The target is a tetratricopeptide repeat-containing protein from Halobaculum.

Target sequence: MPDDEDDATDPTGLPAPAAPDDHPADVESALTHLVKSARDAVREGRPDEAVAAVDTARTVARNKLPDGAWAERIVHGCDRVADLAADDPPVAIEYLDAMRRRLP

Starting nanobody, numbered sequentially along the chain: EVQLVESGGGLVQPGRSLTLSCAASGFPSPPDFMGWYRQAPGKQRELVAAIIGEYAVYADSVKGRFTISRDNAKNSIYLQMNSLRPEDTALYYCAAIPSVPRPRLYWGQGTQVTVSS

Predicted structure:
């Protein structure tokens, strides 16, 4: 069957896009690194970096984790940290530590 | 020294394309996580796209228009931005989390993208 699909040419010579398929261990490792980074940022008085890290973790959880209680708890923890990183660092760290315990 | 250096920003018209590059140096091994963030004036910094191992994630606002890619031989990531809109105007930051020396989010200095008629 003839097809009008163009040959995909990379117009910039850039590497091929990253694959869309997930591997659960890679996602959990990324979430762990993001949570640890947010914790360091809170401890070091860099709440904007902590918020960026948990916003990223939230996006990863929503896009890559199956719907369910675990994903919802990660998303909730990220939202609480975003609210608390500047205003109540010790409580933000408690949420981050709780999230860390549910990751590998 | 860990360094992340962005390039490729500029002023473009809506509907046009732009490619951002970020060169990483000083990491003992390639970071597991690298990504692009952006910050418009008066707004919080937000994720645009990231590569985690072999997989990409995208913010909903850029899905289908932006593509992230990685060249491990050059320790670089790229963001191909197509169909640009005025709301894409922001300072774009490269970021990475290495597993060594410690899991910390490292930032570049940013490259400005302005989309205007």
């Amino acid at each position: 069957m003839p097809d009008d699909e163009d040959d995909a040419t990379d117009p910039t010579g850039l590497p091929a896009p990253a694959a869309p398929d997930d591997h659960p261990a890679d996602v959990e490792s990324a979430l762990t690194h993001l949570v640890k980074s947010a914790r360091d940022a809170v401890r070091e008085g860099r709440p904007d970096e902590a918020v960026a890290a948990v916003d990223t973790a939230r996006t990863v959880a929503r896009n890559k984790l199956p719907d369910g209680a675990w994903a919802e708890r990660i998303v909730h923890g990220c939202d609480r940290v975003a609210d608390l990183a500047a205003d109540d660092p010790p409580v933000a760290i408690e949420y981050l530590d709780a999230m860390r315990r549910r990751l590998p | 020294e860990v360094q992340l250096v962005e390039s490729g920003g500029g002023l473009v018209q809506p509907g046009r394309s732009l490619t951002l590059s970020c060169a990483a140096s000083g990491f003992p091994s390639p970071p597991d996580f690298m990504g692009w963030y952006r910050q418009a004036p008066g707004k919080q910094r937000e994720l645009v796209a990231a590569i985690i191992g072999e997989y990409a994630v995208y913010a909903d606002s850029v899905k289908g228009r932006f593509t992230i890619s990685r060249d491990n031989a050059k320790n670089s990531i790229y963001l191909q931005m197509n169909s640009l809109r005025p709301e894409d105007t922001a300072l774009y930051y490269c970021a990475a989390i290495p597993s060594v020396p410690r899991p910390r989010l490292y930032w570049g200095q940013g490259t400005q993208v302005t989309v205007s008629s």

All structures and binding outcomes here are computed predictions, with no experimental backing.

The first mutant is Ile52Leu/Glu54Gly, in the binder's CDR2. Ile52 packs against target Ala30 and Val60, while Glu54 grazes target Ala18 and Ala19. For this variant, binding probably persists unchanged, and the starting design remains the parent, the best design so far and the basis of the next mutant. Leu52 keeps both contacts, as suits a similar aliphatic side chain. Gly54 makes a backbone-to-backbone hydrogen bond with target Ala19, without evident net benefit.

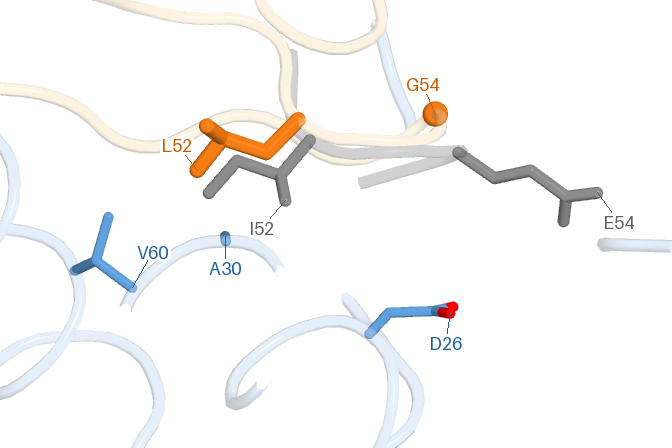
Ile52Leu/Glu54Gly, with old side chains in gray, new ones in orange, and target Asp26, Ala30 and Val60 in blue. The close-ups each come from a single predicted structure, whose polar contacts are dashed; the discussion ignores those that don't recur across predictions.

Glu54Arg/Ile97Val reverses the charge of the lightly engaged Glu54 and shortens Ile97, a CDR3 residue resting on target His33 and Leu34. It yields a binder predicted to grip as firmly as the parent, which is retained. The pose shifts, Arg54 only brushes target Asp26, and Val97 keeps His33 alone. The new positive charge forms no salt bridge, which may be why it brings no apparent gain.

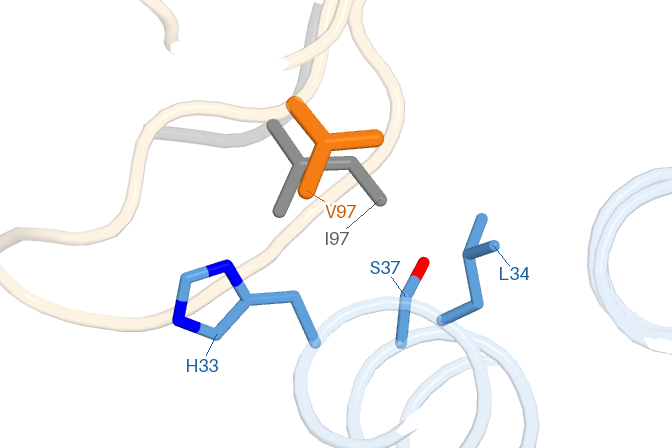
Ile97Val beside target His33, Leu34 and Ser37.

Ser99Asn changes a CDR3 residue with no steady target contact. Bearing this substitution, the binder is expected to bind with unchanged strength, and the parent stays. Asn99 just reaches target His33, probably too lightly to matter.

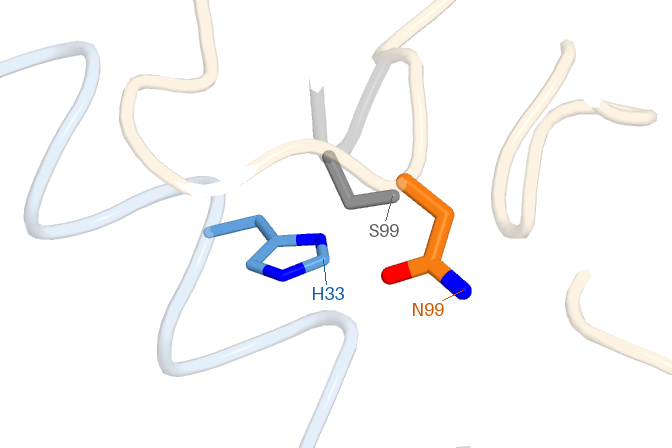
Ser99Asn beside target His33.

Ile51Tyr/Ile97Tyr puts aromatic rings in place of CDR2 Ile51, which lies on target Ala18, and Ile97, which lies on target His33 and Leu34. This form is predicted to perform worse than the parent and is dropped. No reliable pose emerges, so contacts cannot explain the loss, although crowding by either ring is plausible.

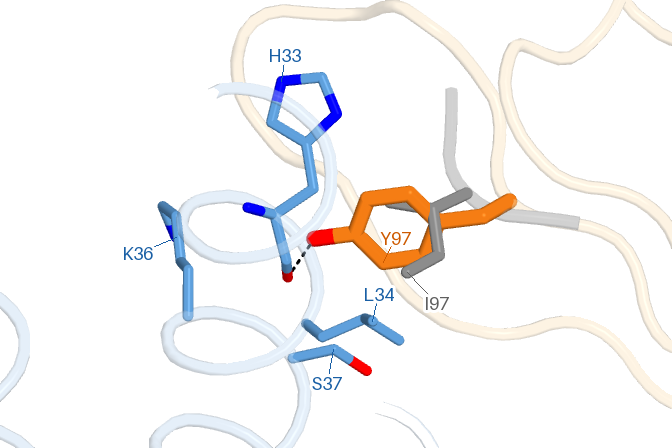
Ile97Tyr with target His33, Leu34, Lys36 and Ser37.

Ile52Val/Ile97Val trims a carbon from each of two isoleucines, one against target Ala30 and Val60, the other against target His33 and Leu34. The pair does not move predicted binding and is not kept. Val52 retains only Ala30 and Val97 only His33, while binder Asp32 gains a hydrogen bond to that histidine, perhaps offsetting the lost packing.

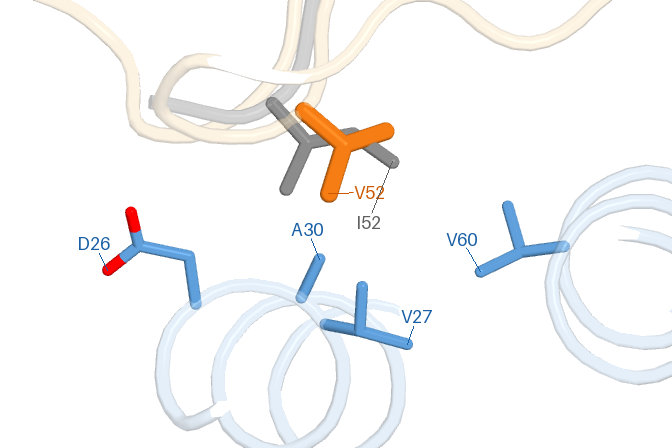
Ile52Val with target Asp26, Val27, Ala30 and Val60.

Phe33Val/Tyr55Asn removes two rings. Phe33 in CDR1 sits on target Leu34 and Thr56, and Tyr55 in CDR2 lies along target Pro20, Asp21, Asp22 and Asp26. Predicted binding comes out stronger, and this mutant becomes the parent.

The pose shifts. Val33 meets target Ala30, and Asn55 hydrogen-bonds to target Asp26 and leans on target Lys64. Binder Asp32 gains a hydrogen bond to target His33 and binder Arg102 a salt bridge with target Asp40, though binder Ile97 loses His33. Smaller side chains may let the nanobody settle better against the helices, but neither substitution can be credited alone.

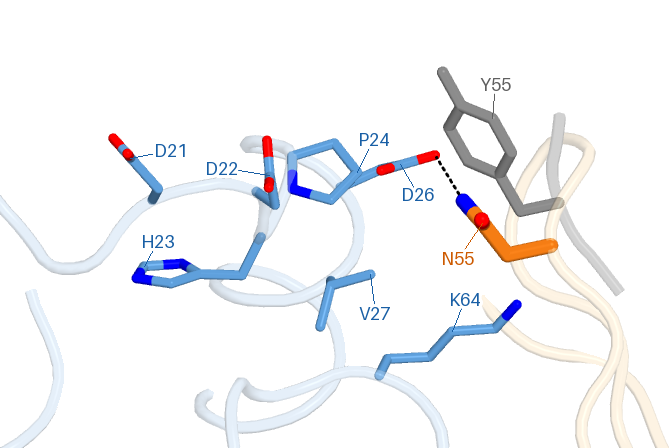
Tyr55Asn with target Asp21, Asp22, Asp26 and Lys64 among the residues drawn.

Asp32Leu/Tyr58Phe alters Asp32 in CDR1, now hydrogen-bonded to target His33, and Tyr58 in CDR2, whose backbone bonds to target Asn63. Binding probably stays as it was, so the parent stands. Leu32 packs against target Ser29, Ala30 and His33, while Phe58 only skims target Thr59 and Asn63. Binder Ser99 and Leu105 gain contacts with target His33 and Glu49, respectively, but the salt bridge to target Asp40 goes. Gains and losses seem to cancel.

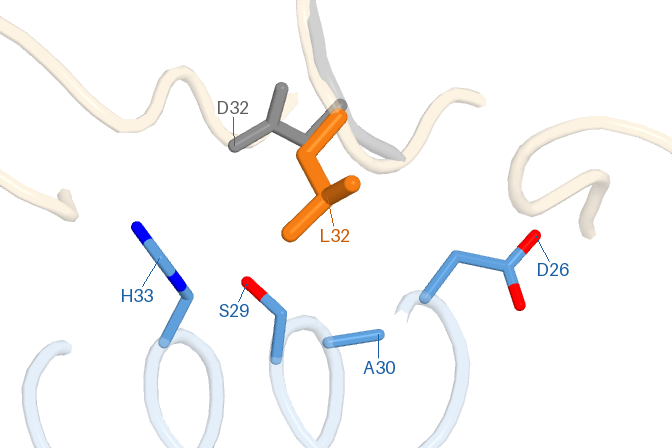
Asp32Leu with target Asp26, Ser29, Ala30 and His33.

Ile52Val/Pro101Arg shortens Ile52, which in this parent touches target Asp26, Ala30 and Val60, and replaces a CDR3 proline with no lasting contact. It yields a binder expected to hold just as firmly, and is not carried forward. Val52 keeps only Ala30, and Arg101 hydrogen-bonds to target Lys36. That bond uses the arginine's backbone, so it implies no need for positive charge here.

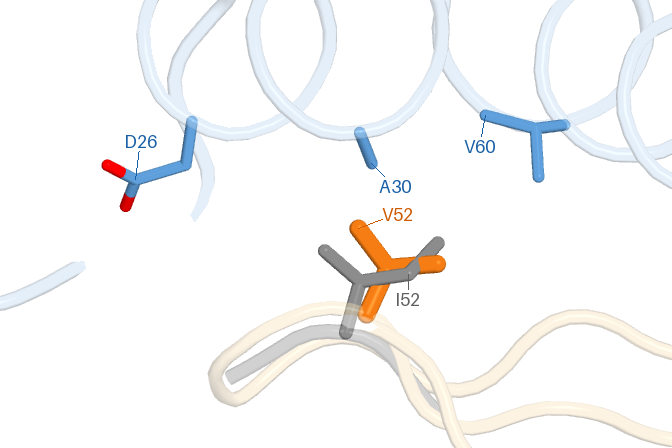
Ile52Val with target Asp26, Ala30 and Val60.

Ile52Leu, on its own, moves the branch point of the side chain facing target Asp26, Ala30 and Val60. With this substitution, computed binding strength is unchanged, and the parent remains. Leu52 holds Ala30 and Val60, and the backbone of binder Glu54 picks up a hydrogen bond to Asp26. This small nonpolar patch appears to accept several aliphatic shapes.

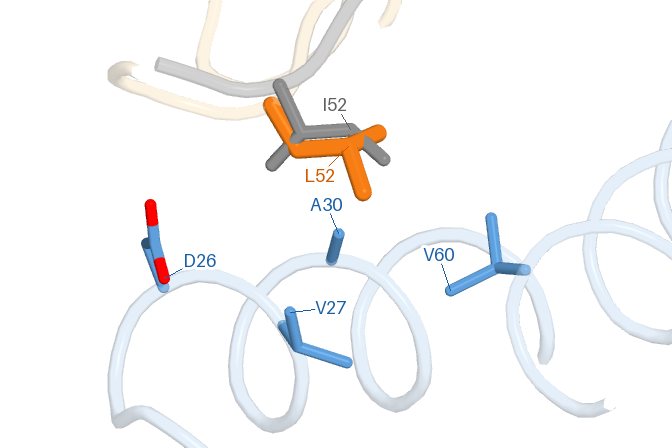
Ile52Leu with target Asp26, Val27, Ala30 and Val60.

Ile97Leu makes the same exchange in CDR3, where Ile97 now rests only on target Leu34. This form is predicted to outperform the parent and replaces it. Leu97 reaches both His33 and Leu34 on the target, and binder Ser99 also settles against His33. Here the gain belongs to a single substitution. Leucine is the same size as isoleucine but branches farther from the backbone, which probably fits this helix face better.

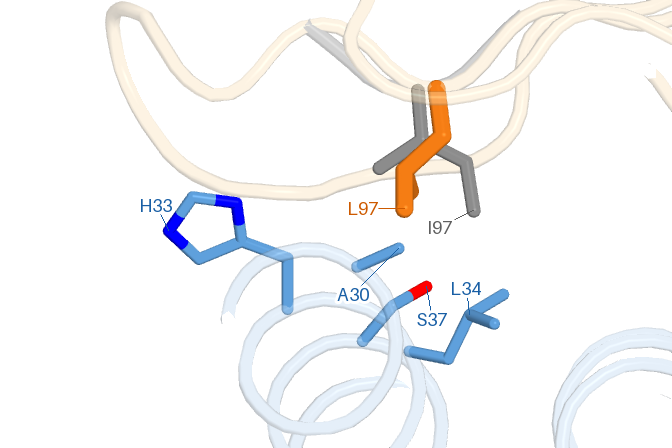
Ile97Leu with target Ala30, His33, Leu34 and Ser37.

Val33Ile/Arg104Ile enlarges Val33, now only in light contact with target Ala30 and Leu34, and removes a CDR3 arginine close to the like charge of target Arg46. The pair impairs predicted binding and is set aside. Ile33 packs against both Ala30 and Leu34, and the backbone of binder Pro103 bonds to target Ser37, which Ile104 scarcely reaches. Added contacts and less charge repulsion would ordinarily help, so the contacts do not explain this result.

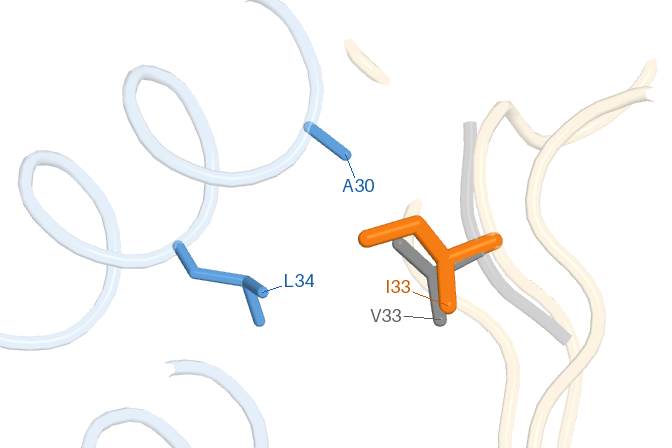
Val33Ile with target Ala30 and Leu34, the old binder laid onto the new pose.

Ile52Tyr/Ser99His introduces rings at Ile52, against target Asp26, Ala30 and Val60, and at Ser99, against target His33. For this variant, binding probably deteriorates, and the parent is kept. Tyr52 adds target Val27 to its contacts, but His99 hardly engages His33, and binder Tyr58 loses its backbone bond to target Asn63. The extra bulk may disturb neighboring contacts, though either ring could be responsible.

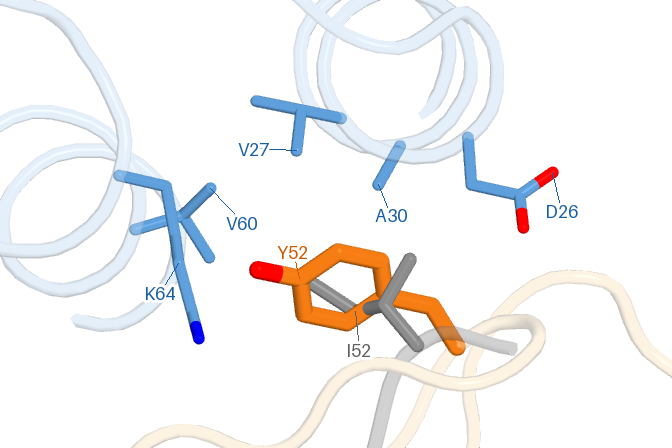
Ile52Tyr with target Asp26, Val27, Ala30, Val60 and Lys64.

Asn55Ala/Leu97Val shortens Asn55, which leans on target Lys64, and Leu97, which spans target His33 and Leu34. It yields a binder predicted to grip less firmly than the parent, and is discarded. Ala55 retains only a trace of the Lys64 contact, and Val97 loses Leu34. Binder Val57 and Tyr58 also let go of target Asn63. New contacts from binder Val33 to target Leu34 and binder Lys63 to target Asn63 apparently fail to compensate.

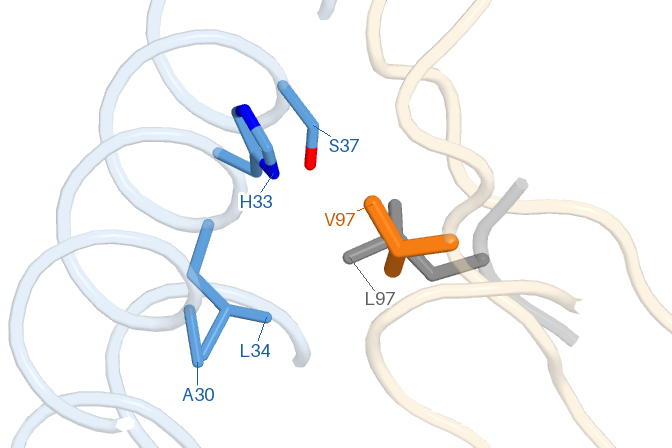
Leu97Val with target Ala30, His33, Leu34 and Ser37.

Tyr58Phe/Arg104Leu takes the hydroxyl from Tyr58, backbone-bonded to target Asn63, and the charge from Arg104, near target Arg46. Bearing these substitutions, the binder is expected to bind less strongly, so the parent stays. Phe58 preserves the backbone bond, while Leu104 makes only glancing contact with target Ser37, Arg46 and Glu49. Both mutants with an aliphatic residue at 104 lose ground, suggesting that these polar surroundings suit it poorly, though neither isolates the substitution.

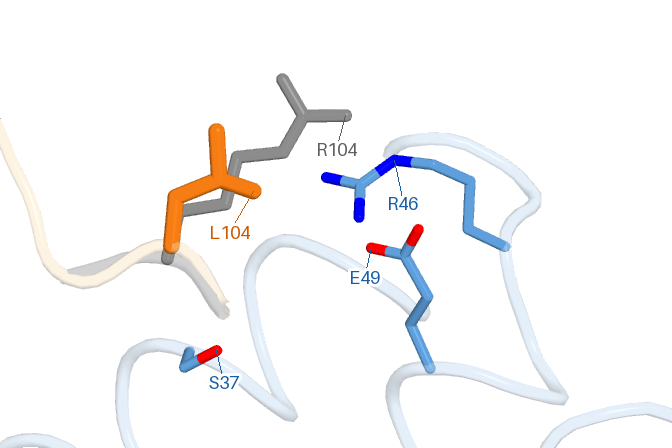
Arg104Leu with target Ser37, Arg46 and Glu49.

Tyr58Asp/Leu97Phe puts an acid at the position bonded to target Asn63 and a ring at the one covering target His33 and Leu34. This form performs worse than the parent in prediction and is not kept. Asp58 loses the backbone bond, and Phe97 trades His33 for target Ala53. Binder Leu105 loses Ala53, binder Pro103 loses His33, and framework Leu47 loses its backbone bond to target Asp55. Despite new contacts from binder Val33 and Tyr37, the ring may displace its neighbors, and the acid may carry its own cost.

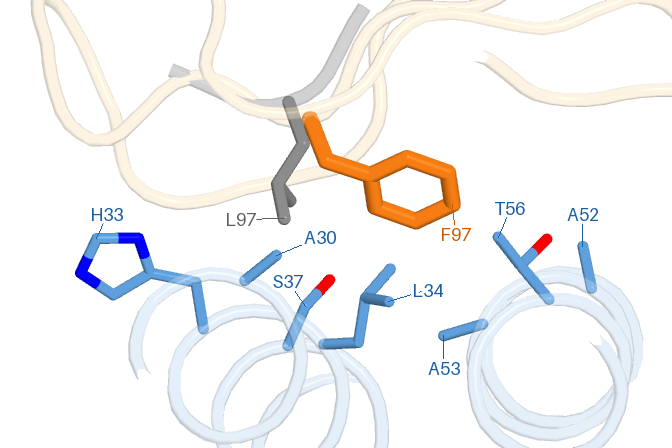
Leu97Phe with target His33, Leu34 and Ala53 among the residues drawn.

Ala56Thr/Leu105Phe enlarges Ala56 in CDR2, whose backbone bonds to target Lys64, and Leu105 in CDR3, which sits on target Ala52 and Ala53. Modelled binding comes out stronger, making this the new parent. Binder Thr56 keeps the backbone bond, Phe105 spans target Leu34 and Ala53, and binder Val33 also packs against Leu34. Fuller coverage of this nonpolar patch is a likely reason, although the threonine may contribute.

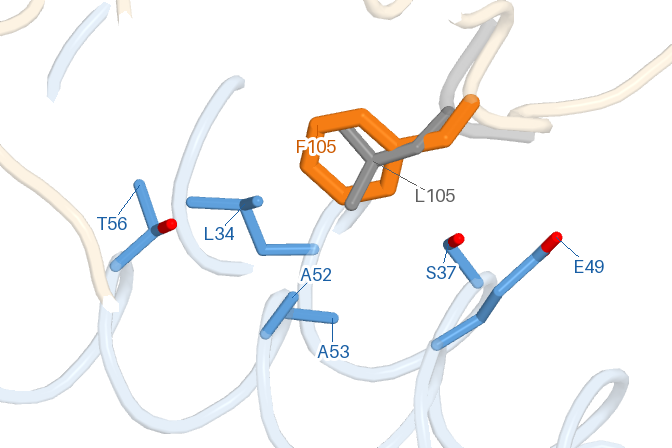
Leu105Phe with target Leu34, Ser37, Glu49, Ala52, Ala53 and Thr56.

Ile52Thr/Phe105Tyr brings hydroxyl groups to two nonpolar contacts, Ile52 on target Ala30 and Val60 and Phe105 on target Leu34 and Ala53. Binding probably deteriorates sharply, and the parent is retained. The mutant has no dependable pose from which to read contacts. Burying a hydroxyl without a hydrogen-bond partner is costly and could account for a loss at either site.

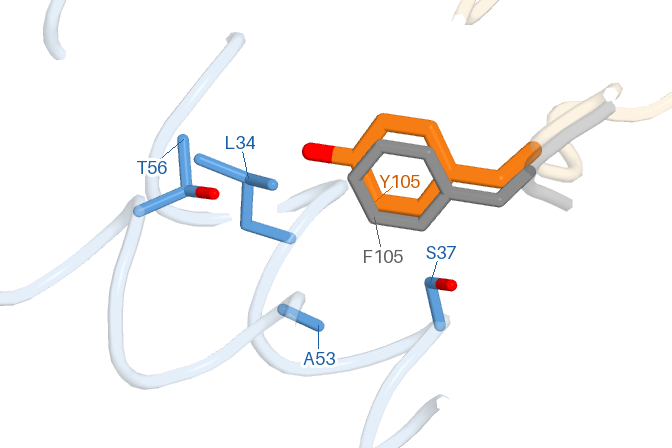
Phe105Tyr laid onto the parent's pose, with target Leu34, Ser37, Ala53 and Thr56.

Asp32Val/Ser99Asn changes two partners of target His33: Asp32 hydrogen-bonds to it and Ser99 rests against it. It yields a binder predicted to grip more firmly, and both substitutions are kept. The roles swap, with Val32 packing against the histidine and Asn99 supplying the hydrogen bond. The backbones of binder Pro101 and Pro103 gain bonds to target Lys36 and Ser37, respectively. Binder Arg104 now packs against target Arg46, while binder Arg102 is no longer near that like charge. Ser99Asn alone is neutral in the starting design, so any benefit from it probably depends on Val32 or the intervening changes.

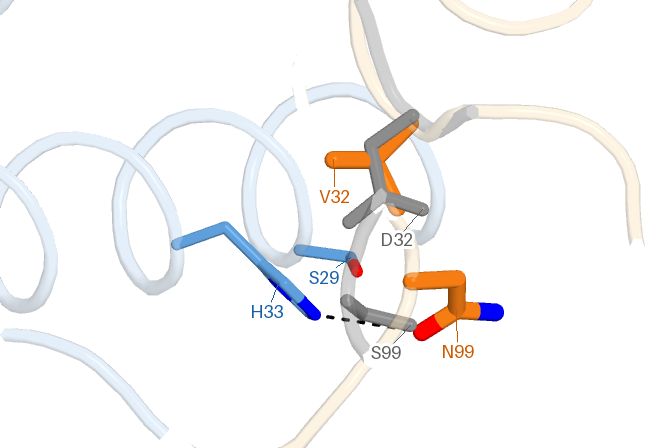
Asp32Val/Ser99Asn with target Ser29 and His33.

This last mutant is the best of the series, with a confidently modelled interface and predicted binding far better than that of the starting design. It carries Asp32Val/Phe33Val/Tyr55Asn/Ala56Thr/Ile97Leu/Ser99Asn/Leu105Phe.

Final sequence: EVQLVESGGGLVQPGRSLTLSCAASGFPSPPVVMGWYRQAPGKQRELVAAIIGENTVYADSVKGRFTISRDNAKNSIYLQMNSLRPEDTALYYCAALPNVPRPRFYWGQGTQVTVSS

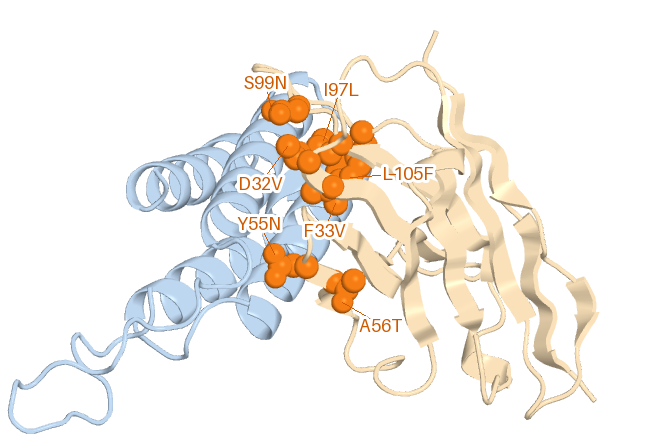
The whole final complex, with the target in pale blue, the binder in pale orange and side chains that differ from the start as orange spheres.

The predictions favor a binder that surrounds target His33 and Leu34 with well-fitted side chains. Leucine at binder position 97 touches both and is the only substitution shown to help by itself. Val32 and the hydrogen-bonding Asn99 flank the histidine, while Val33 and Phe105 cover the target leucine, though support for each comes from paired substitutions. Binder position 52 favors an aliphatic residue facing target Ala30 and Val60, with isoleucine, leucine and valine all tolerated.

Around this core, the favored design places binder Asn55 and Val57 against target Lys64, with backbone hydrogen bonds from binder positions 56 and 58 to target Lys64 and Asn63. In CDR3, Arg102 and Arg104 form salt bridges with target Asp40 and Glu49. Framework Tyr37, Leu47 and Trp107 add support along the target helix from Ala52 to Thr59.

The predictions disfavor mutants with aromatic rings at binder position 97, tyrosine at 52, aliphatic replacements for Arg104, or Asn55 and Leu97 shortened together. Each warning rests on double substitutions, so their partners Tyr51, His99, Asp58 and Ile33 also merit caution. The combination most strongly disfavored is threonine at 52 with tyrosine at 105, which brings hydroxyl groups to both nonpolar patches.